Nanobody variants against the ribosomal silencing factor RsfS

The target, bacterial ribosomal silencing factor RsfS: MIGQHFDHFGSDAMVQTSPGSTVNDKMTDRTLSPKPVIRSSRDLARFCARSAAEKKCTDIIAIEISAIDGAPADWFVIATCASEQQIRAVAEYIEQQTASASVPAPRTEGWEALQWVILDYFDVVVHLMRVEARSFYKLESLWGDGLFFMLSADGRLIRQRHSH

The starting nanobody, numbered sequentially along its chain: QVQLVESGGGLVQAGGSLRLSCAASGSISSYIWLGWYRQAPGKQRELVAAIIIRDSPVYADSVKGRFTLSRDNAKNTVYLQMNSLKPEDTAVYYCNVGESDEYWGQGTQVTVSS

This is the structural model for those sequences.
């Protein structure tokens, strides 16, 4: 007797062996599961910077701060947003994109005022700022001993020179 | 808007210590930025110390190792412990909290004599 399995959450289920279920048990099916695209804090910083650029943030920089004594992270990513609506949309987009890459959800701050939103991934901290907040707090100066990178048109982090 | 009151300034000899307090009229636990600035006569206001994330303070080079920033959320107060004071630390000290440049205290004078 060939039994039929029932799902008990109330909806459906015909558990039939579909054509090709057994054929589809190959490792290639498991390799189609999301793999982490992100293997380092640098990769995560680049990924966040690219996601901000896709949502039209400007003046995007990444700062490697891991060598600074007492640094709270390996990287800061800082981007300018033109509006409170853009800050919210970019923060949500970045969180969605990192979740799809199997990155744990960040701790967040700044949602009430939407002038400066932080996405804290522990090793990487993303700062989404209105131009006024960015100009006032000058995080680049505060972390000026770090290594500064810009995002290229093709999405790579390109080291800025410190000398003239 | 939050109101800020700095206190704890005064006259102290070089090598001495002071503890500045910044009492806020509302909760400080939700603000991203908790910072101290100073302004010497004829100089621009400069950042001294700030807490941005996870209570990890950052300091200006001129005060590293001598000043310690901390907070007490239950009292809505930010502190600046200043040790090994030098005459060049003489300034009016201001606190600033929030997510914009709008919230400043009135300042407290610190004078370090040789």
């Amino acid at each position: 007797m060939i039994g039929q399995h029932f799902d008990h959450f109330g909806s459906d289920a015909m558990v039939q062996t579909s054509p090709g279920s057994t054929v589809n048990d190959k490792m290639t099916d498991r390799t189609l599961s999301p793999k982490p695209v992100i293997r380092s804090s640098r990769d995560l910083a680049r990924f966040c910077a690219r996601s901000a650029a896709e949502k039209k943030c400007t003046d995007i920089i990444a700062i490697e701060i891991s060598a600074i004594d007492g640094a709270p992270a390996d990287w800061f990513v800082i981007a300018t947003c033109a509006s409170e609506q853009q800050i919210r949309a970019v923060a949500e987009y970045i969180e969605q994109q990192t979740a799809s890459a199997s990155v744990p959800a960040p701790r967040t701050e700044g949602w009430e005022a939407l002038q400066w939103v932080i996405l804290d991934y522990f090793d990487v901290v993303v700062h989404l700022m209105r131009v006024e907040a960015r100009s006032f707090y000058k995080l680049e100066s505060l972390w000026g001993d770090g290594l500064f990178f810009m995002l290229s048109a093709d999405g790579r982090l390109i080291r800025q020179r410190h000398s003239h | 808007q939050v109101q800020l009151v700095e206190s704890g300034g005064g006259l102290v000899q070089a090598g001495g210590s002071l503890r500045l307090s910044c009492a806020a009229s509302g909760s400080i636990s939700s603000y991203i930025w908790l910072g101290w600035y100073r302004q010497a006569p004829g100089k621009q206001r400069e950042l001294v110390a700030a807490i941005i994330i996870r209570d990890s303070p950052v300091y200006a080079d001129s005060v590293k190792g001598r000043f310690t920033l901390s907070r007490d959320n239950a009292k809505n107060t930010v502190y600046l412990q200043m040790n090994s004071l030098k005459p060049e630390d003489t300034a009016v000290y201001y606190c600033n909290v929030g997510e914009s440049d709008e919230y400043w205290g009135q300042g407290t004078q610190v004078t370090v004599s040789s």

All structures and binding outcomes here were computed from modelled interfaces, not measured.

1. The first swap, W33Y, replaced a CDR1 tryptophan that lay against the target's Trp116, Tyr137 and Leu142. The variant was a poorer predicted binder than the starting design, which remained the reference. Tyr33 missed Leu142, and the binder also lost its Asn96 contact with target Phe136 and its Ser100 backbone hydrogen bond to target Tyr137. The smaller ring probably could not span this hydrophobic patch.

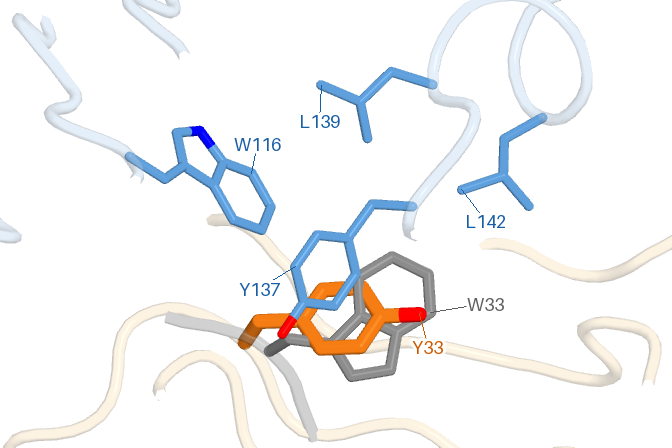
W33Y beside target Trp116, Tyr137, Leu139 and Leu142, with the old side chain gray, the new one orange and target residues blue. In every panel, a dashed line is a polar contact in that particular model; the discussion ignores those that don't recur across predictions.

2. In CDR2, I53T changed an isoleucine that touched target Pro72, Phe76 and Val125. By the score, this variant was inferior. Thr53 only grazed target Pro72, Ile118, Val125 and His127, and binder Leu47 left target Leu142. A shorter, polar side chain seemed ill suited to these mostly nonpolar neighbours.

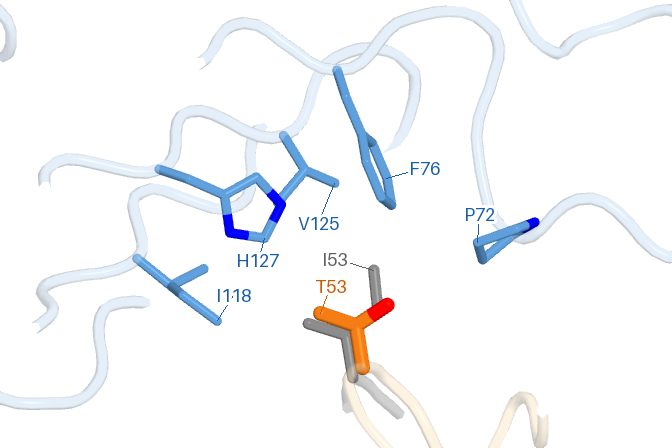
I53T with target Pro72, Phe76, Ile118, Val125 and His127.

3. R54F and G98R were made together. In CDR2, Arg54 had formed a salt bridge with target Asp120 and hydrogen bonds to the backbone of Pro72 and Phe122; in CDR3, the Gly98 backbone had bonded to target Tyr137. The pair gave a poorer predicted binder. The pose shifted, placing Phe54 against target Arg107, Glu109, Ile118 and Asp120, while Arg98 met Trp116 and Tyr137 without the hydrogen bond. Binder Ile53 traded its partners for target Glu109. Neither swap could be blamed individually.

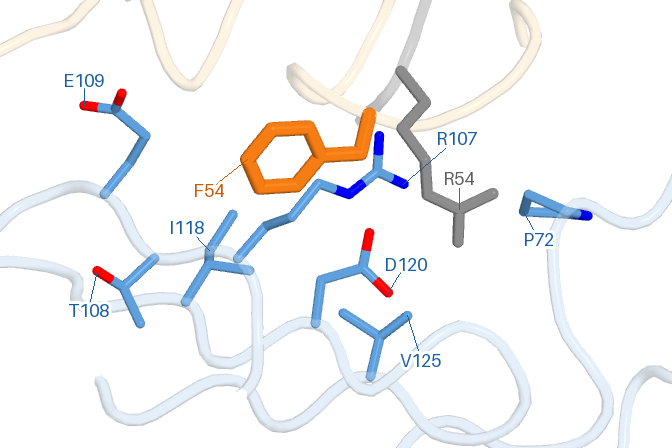
R54F with target Pro72, Arg107, Glu109, Ile118 and Asp120.

4. I32V shortened a CDR1 residue resting on target Glu109, Trp116 and Ile118. The result was inferior by the score. Val32 kept the same partners, so the contacts did not explain the drop, though one carbon fewer may have loosened the fit.

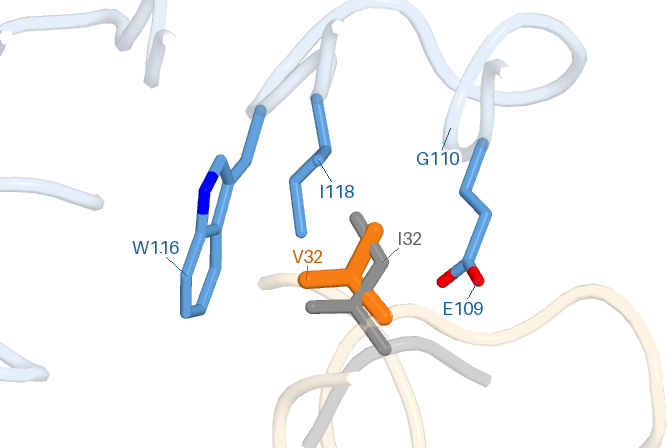
I32V with target Glu109, Gly110, Trp116 and Ile118.

5. W33M put a flexible chain in place of the indole that spanned target Trp116, Tyr137 and Leu142. This made a poorer predicted binder. Like tyrosine, methionine failed to reach Leu142, and binder Ser100 lost its hydrogen bond to target Tyr137. The site apparently needed tryptophan's breadth as well as its hydrophobicity.

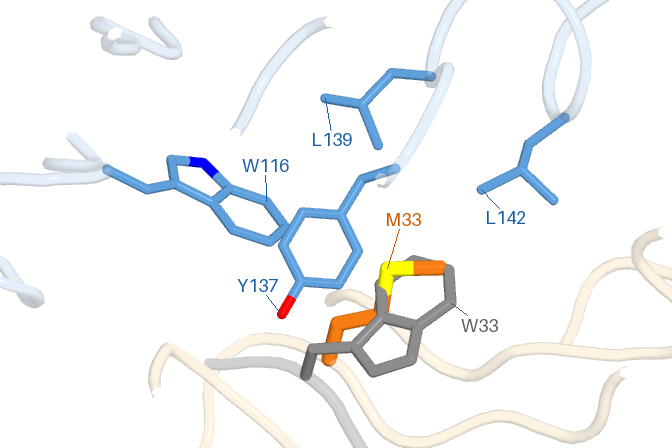
W33M with target Trp116, Tyr137, Leu139 and Leu142.

6. The next variant combined I53V and D101Y. Ile53 had touched target Pro72, Phe76 and Val125, while Asp101 in CDR3 had met only Phe136. The combination was a better predicted binder and became the reference. Val53 gave up Phe76, but Tyr101 spread across target Glu132, Ala133, Phe136 and Tyr137. Binder Glu99 also reached target Ala113, although the Ser100 hydrogen bond disappeared. Covering a helix face with a ring, and removing a negative charge near Glu132, plausibly helped, but the swaps were not separated.

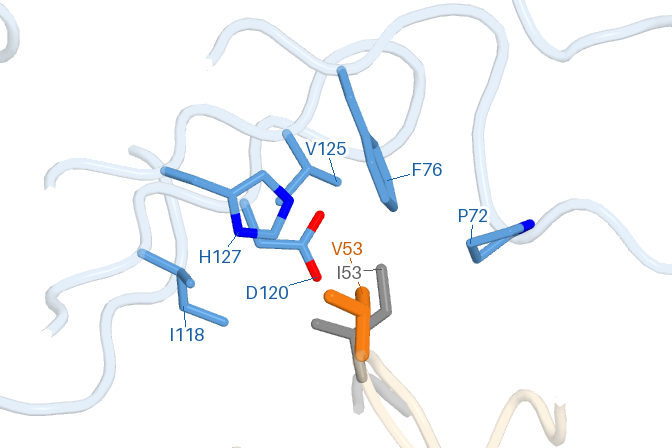
I53V with target Pro72, Phe76, Ile118 and Val125.

7. R54S removed the arginine that paired with target Asp120 and bonded to the backbone of Pro72 and Phe122. The variant was far inferior by the score. It could not be placed reliably on the target. Serine was probably too short either to keep those bonds or to offer much surface in exchange.

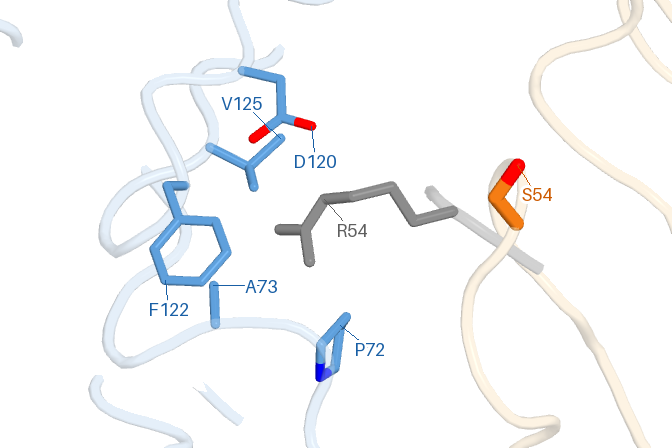
R54S with target Pro72, Ala73, Asp120, Phe122 and Val125.

8. Y101F took the hydroxyl off the ring covering target Glu132, Ala133, Phe136 and Tyr137. Predicted binding was essentially unchanged, and the reference kept tyrosine. Phe101 touched the same residues, suggesting that the ring did the work.

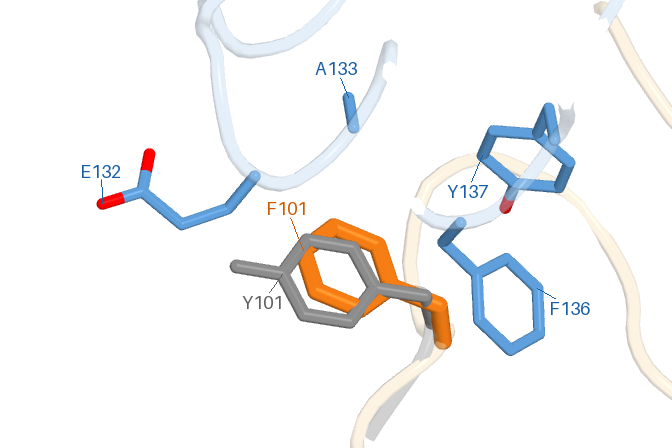
Y101F with target Glu132, Ala133, Phe136 and Tyr137.

9. N96A and E99F altered CDR3, where Asn96 touched target Phe136 and Glu99 touched target Ala113. Together they produced a much poorer predicted binder. Ala96 made no lasting contact, and Phe99 settled on target Glu109, Trp116 and Ile118. Binder Ile32 and Ile52 both lost Trp116, and binder Trp33 lost Leu142. The new ring may have displaced useful packing, which fresh CDR1 contacts with target Arg107 did not make up for, though N96A could also have contributed.

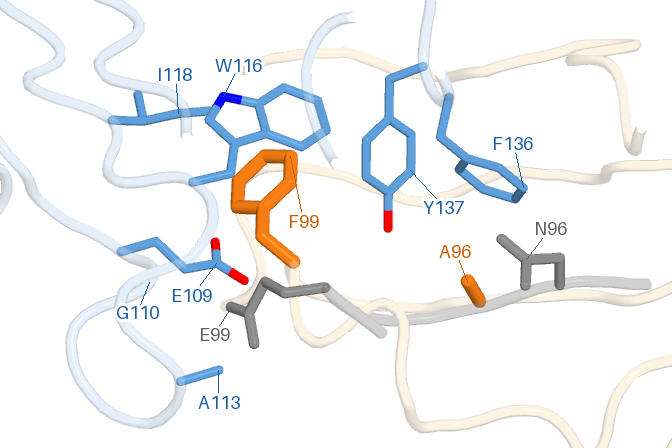
E99F and N96A with target Glu109, Ala113, Trp116, Ile118 and Phe136.

10. R54F was now made alone, on the reference carrying Val53 and Tyr101, again removing the links to target Asp120, Pro72 and Phe122. This variant was superior by the score and became the new reference. Phe54 lay across target Arg107, Thr108, Glu109, Ile118 and Asp120. Binder Val53 moved from target Pro72 and Val125 to Glu109, while binder Ile32 gained Gly110 and binder Asp55 met Pro72. Broad packing on the strands apparently outweighed the lost salt bridge. The contrast with variant 3 could reflect either G98R or the different background.

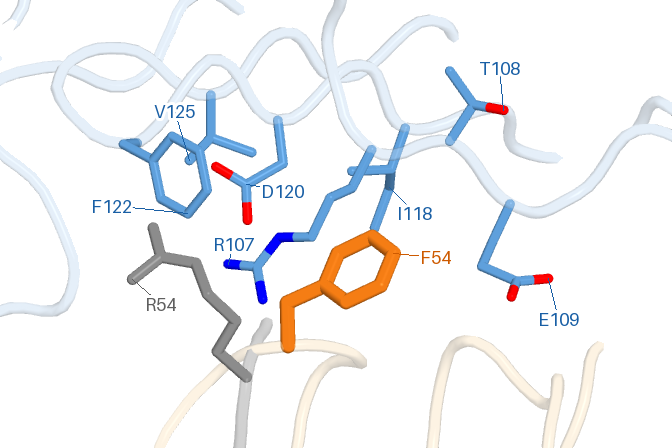
R54F with target Arg107, Thr108, Glu109, Ile118, Asp120 and Phe122.

11. I52L was paired with Y101F. Ile52 in CDR2 had leaned on target Trp116, and Tyr101 on target Glu132, Ala133, Phe136 and Tyr137. A much poorer predicted binder resulted. Both new residues kept their partners, leaving the loss unexplained by contacts. Since Y101F had been neutral earlier, suspicion fell on leucine's different branching.

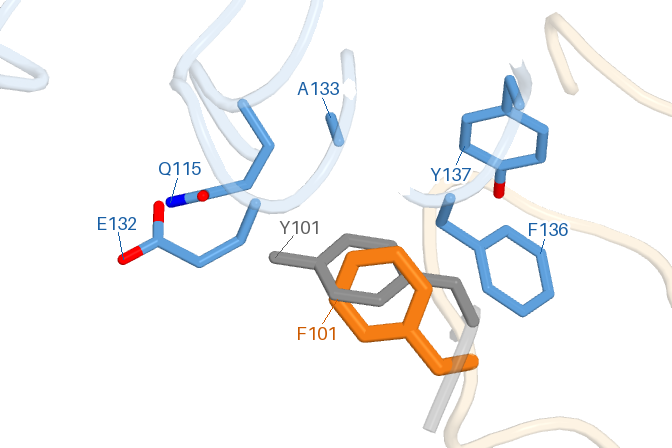
Y101F with target Gln115, Glu132, Ala133, Phe136 and Tyr137.

12. D55N neutralised a CDR2 aspartate that touched target Pro72 and sat near the similarly charged Asp120. By the score, the variant was about level with the reference, which kept Asp55. Asn55 still touched Pro72, so the repulsion it relieved had probably been mild.

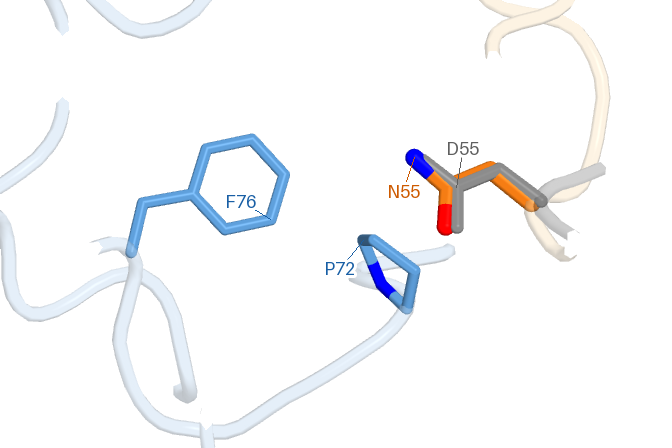
D55N with target Pro72 and Phe76.

13. Y101F was then made alone on the Phe54 reference, at the ring facing target Glu132, Ala133, Phe136 and Tyr137. It was neither a better nor a poorer predicted binder, and tyrosine stayed. The contacts were preserved, again suggesting a dispensable hydroxyl. This also pointed to I52L as the cause of the large loss in variant 11.

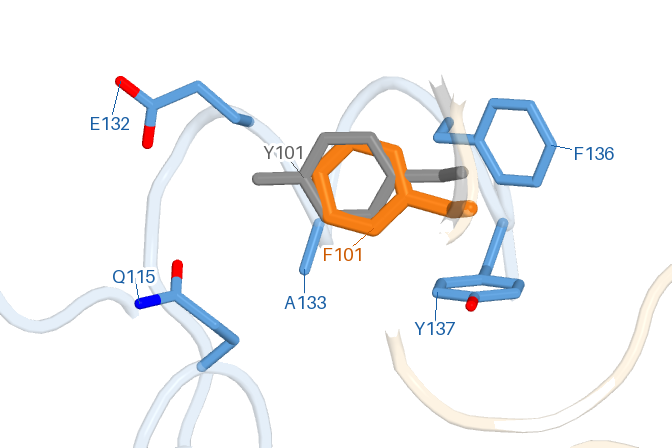
Y101F beside target Glu132, Ala133, Phe136 and Tyr137.

14. S100I and Y101K changed adjacent CDR3 residues: Ser100 brushed target Tyr137, and Tyr101 covered Glu132, Ala133, Phe136 and Tyr137. The variant proved inferior by the score. Ile100 remained marginal, and Lys101 retained only Phe136. Losing the flat ring was the likelier cause, although neither swap was tested alone.

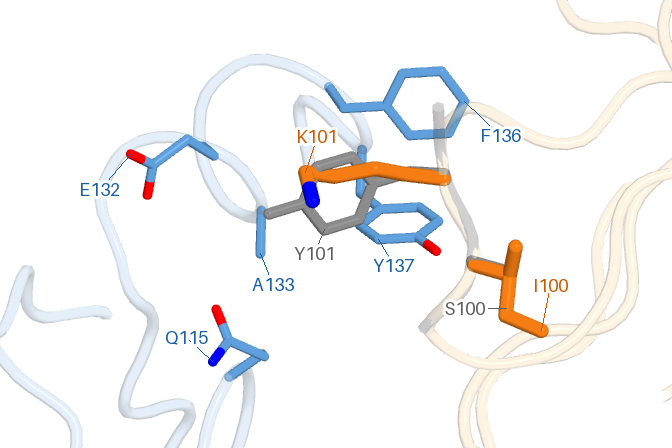
Y101K and S100I with target Glu132, Ala133, Phe136 and Tyr137.

15. E99F and S100E replaced the glutamate touching target Ala113 and the serine skimming target Tyr137. This pair was a poorer predicted binder. Phe99 reached target Ala113, Gln115 and Trp116, Glu100 made only faint contact, and framework Tyr37 of the binder lost target Phe136. Extra contacts at one position did not ensure a better interface, though the responsible swap remained uncertain.

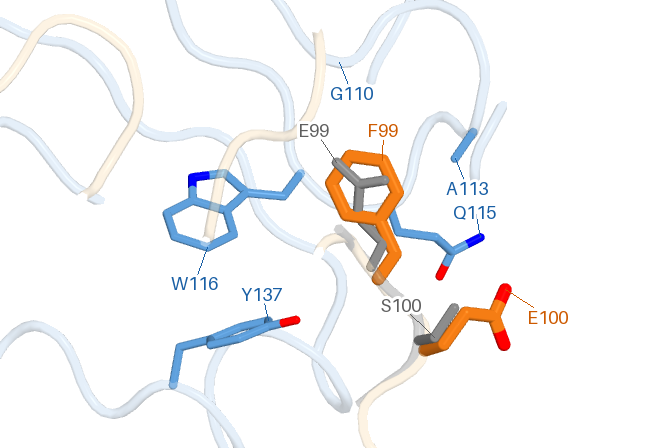
E99F and S100E with target Ala113, Gln115, Trp116 and Tyr137.

16. I32E introduced a carboxylate where isoleucine had nestled against target Glu109, Gly110, Trp116 and Ile118. The variant was a far poorer predicted binder, with no dependable binding arrangement. Burying a negative charge against nonpolar side chains, right beside Glu109, was probably costly.

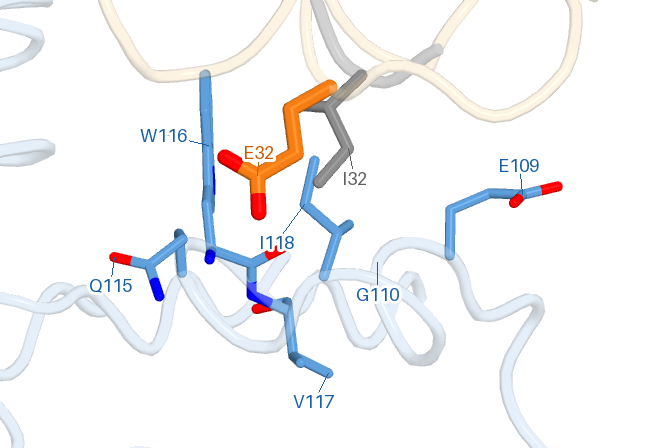
I32E, superimposed on the reference pose, with target Glu109, Gly110, Trp116 and Ile118.

17. V53P and G98Q changed the valine touching target Glu109 and the glycine whose backbone bonded to target Tyr137. By the score, the result was greatly inferior, and its position on the target was uncertain. Proline may have distorted CDR2, or glutamine may have crowded CDR3; the two effects could not be separated.

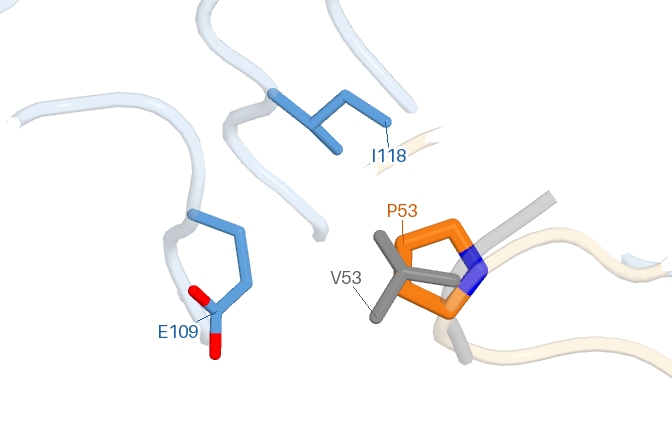
V53P, superimposed on the reference pose, with target Glu109 and Ile118.

18. I52W enlarged the CDR2 residue that leaned on target Trp116. This gave a much poorer predicted binder, for which no convincing pose emerged. Taken with the leucine result, it suggested a tight site sensitive to both shape and size.

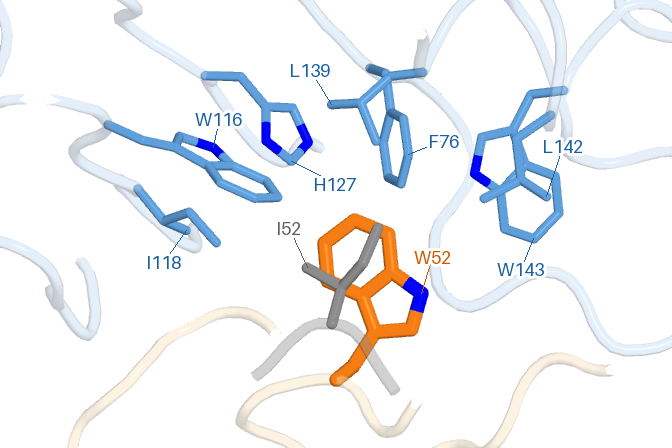
I52W with target Phe76, Trp116, Ile118, Leu139, Leu142 and Trp143.

The best design overall was variant 10, carrying I53V, R54F and D101Y. It was a far better predicted binder than the start, although its interface was modelled with only moderate confidence.

Its sequence: QVQLVESGGGLVQAGGSLRLSCAASGSISSYIWLGWYRQAPGKQRELVAAIIVFDSPVYADSVKGRFTLSRDNAKNTVYLQMNSLKPEDTAVYYCNVGESYEYWGQGTQVTVSS

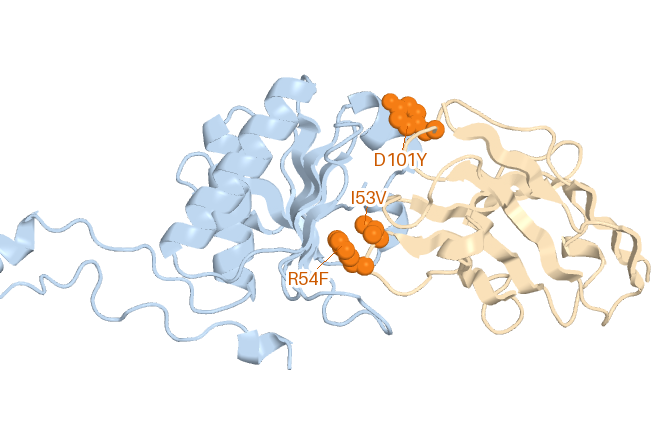
The final complex, with the target pale blue, the binder pale orange and the side chains changed from the start as orange spheres.

For this target, the predictions favored close-fitting hydrophobic residues around its Trp116: isoleucine at binder positions 32 and 52, and tryptophan at 33 to reach target Leu142. They favored phenylalanine at binder position 54, next to Val53, over the strands bearing target Arg107, Glu109 and Ile118. On the helix bearing target Phe136 and Tyr137, they favored an aromatic ring at binder position 101, with tyrosine and phenylalanine about equal. Binder position 55 accepted aspartate or asparagine.

The predictions argued against shrinking binder residues 32 or 33, placing a negative charge at 32, reshaping 52, or using threonine at 53 or serine at 54. Keeping the binder's Asn96, Gly98, Glu99 and Ser100 also looked prudent, though they were only ever changed alongside another swap.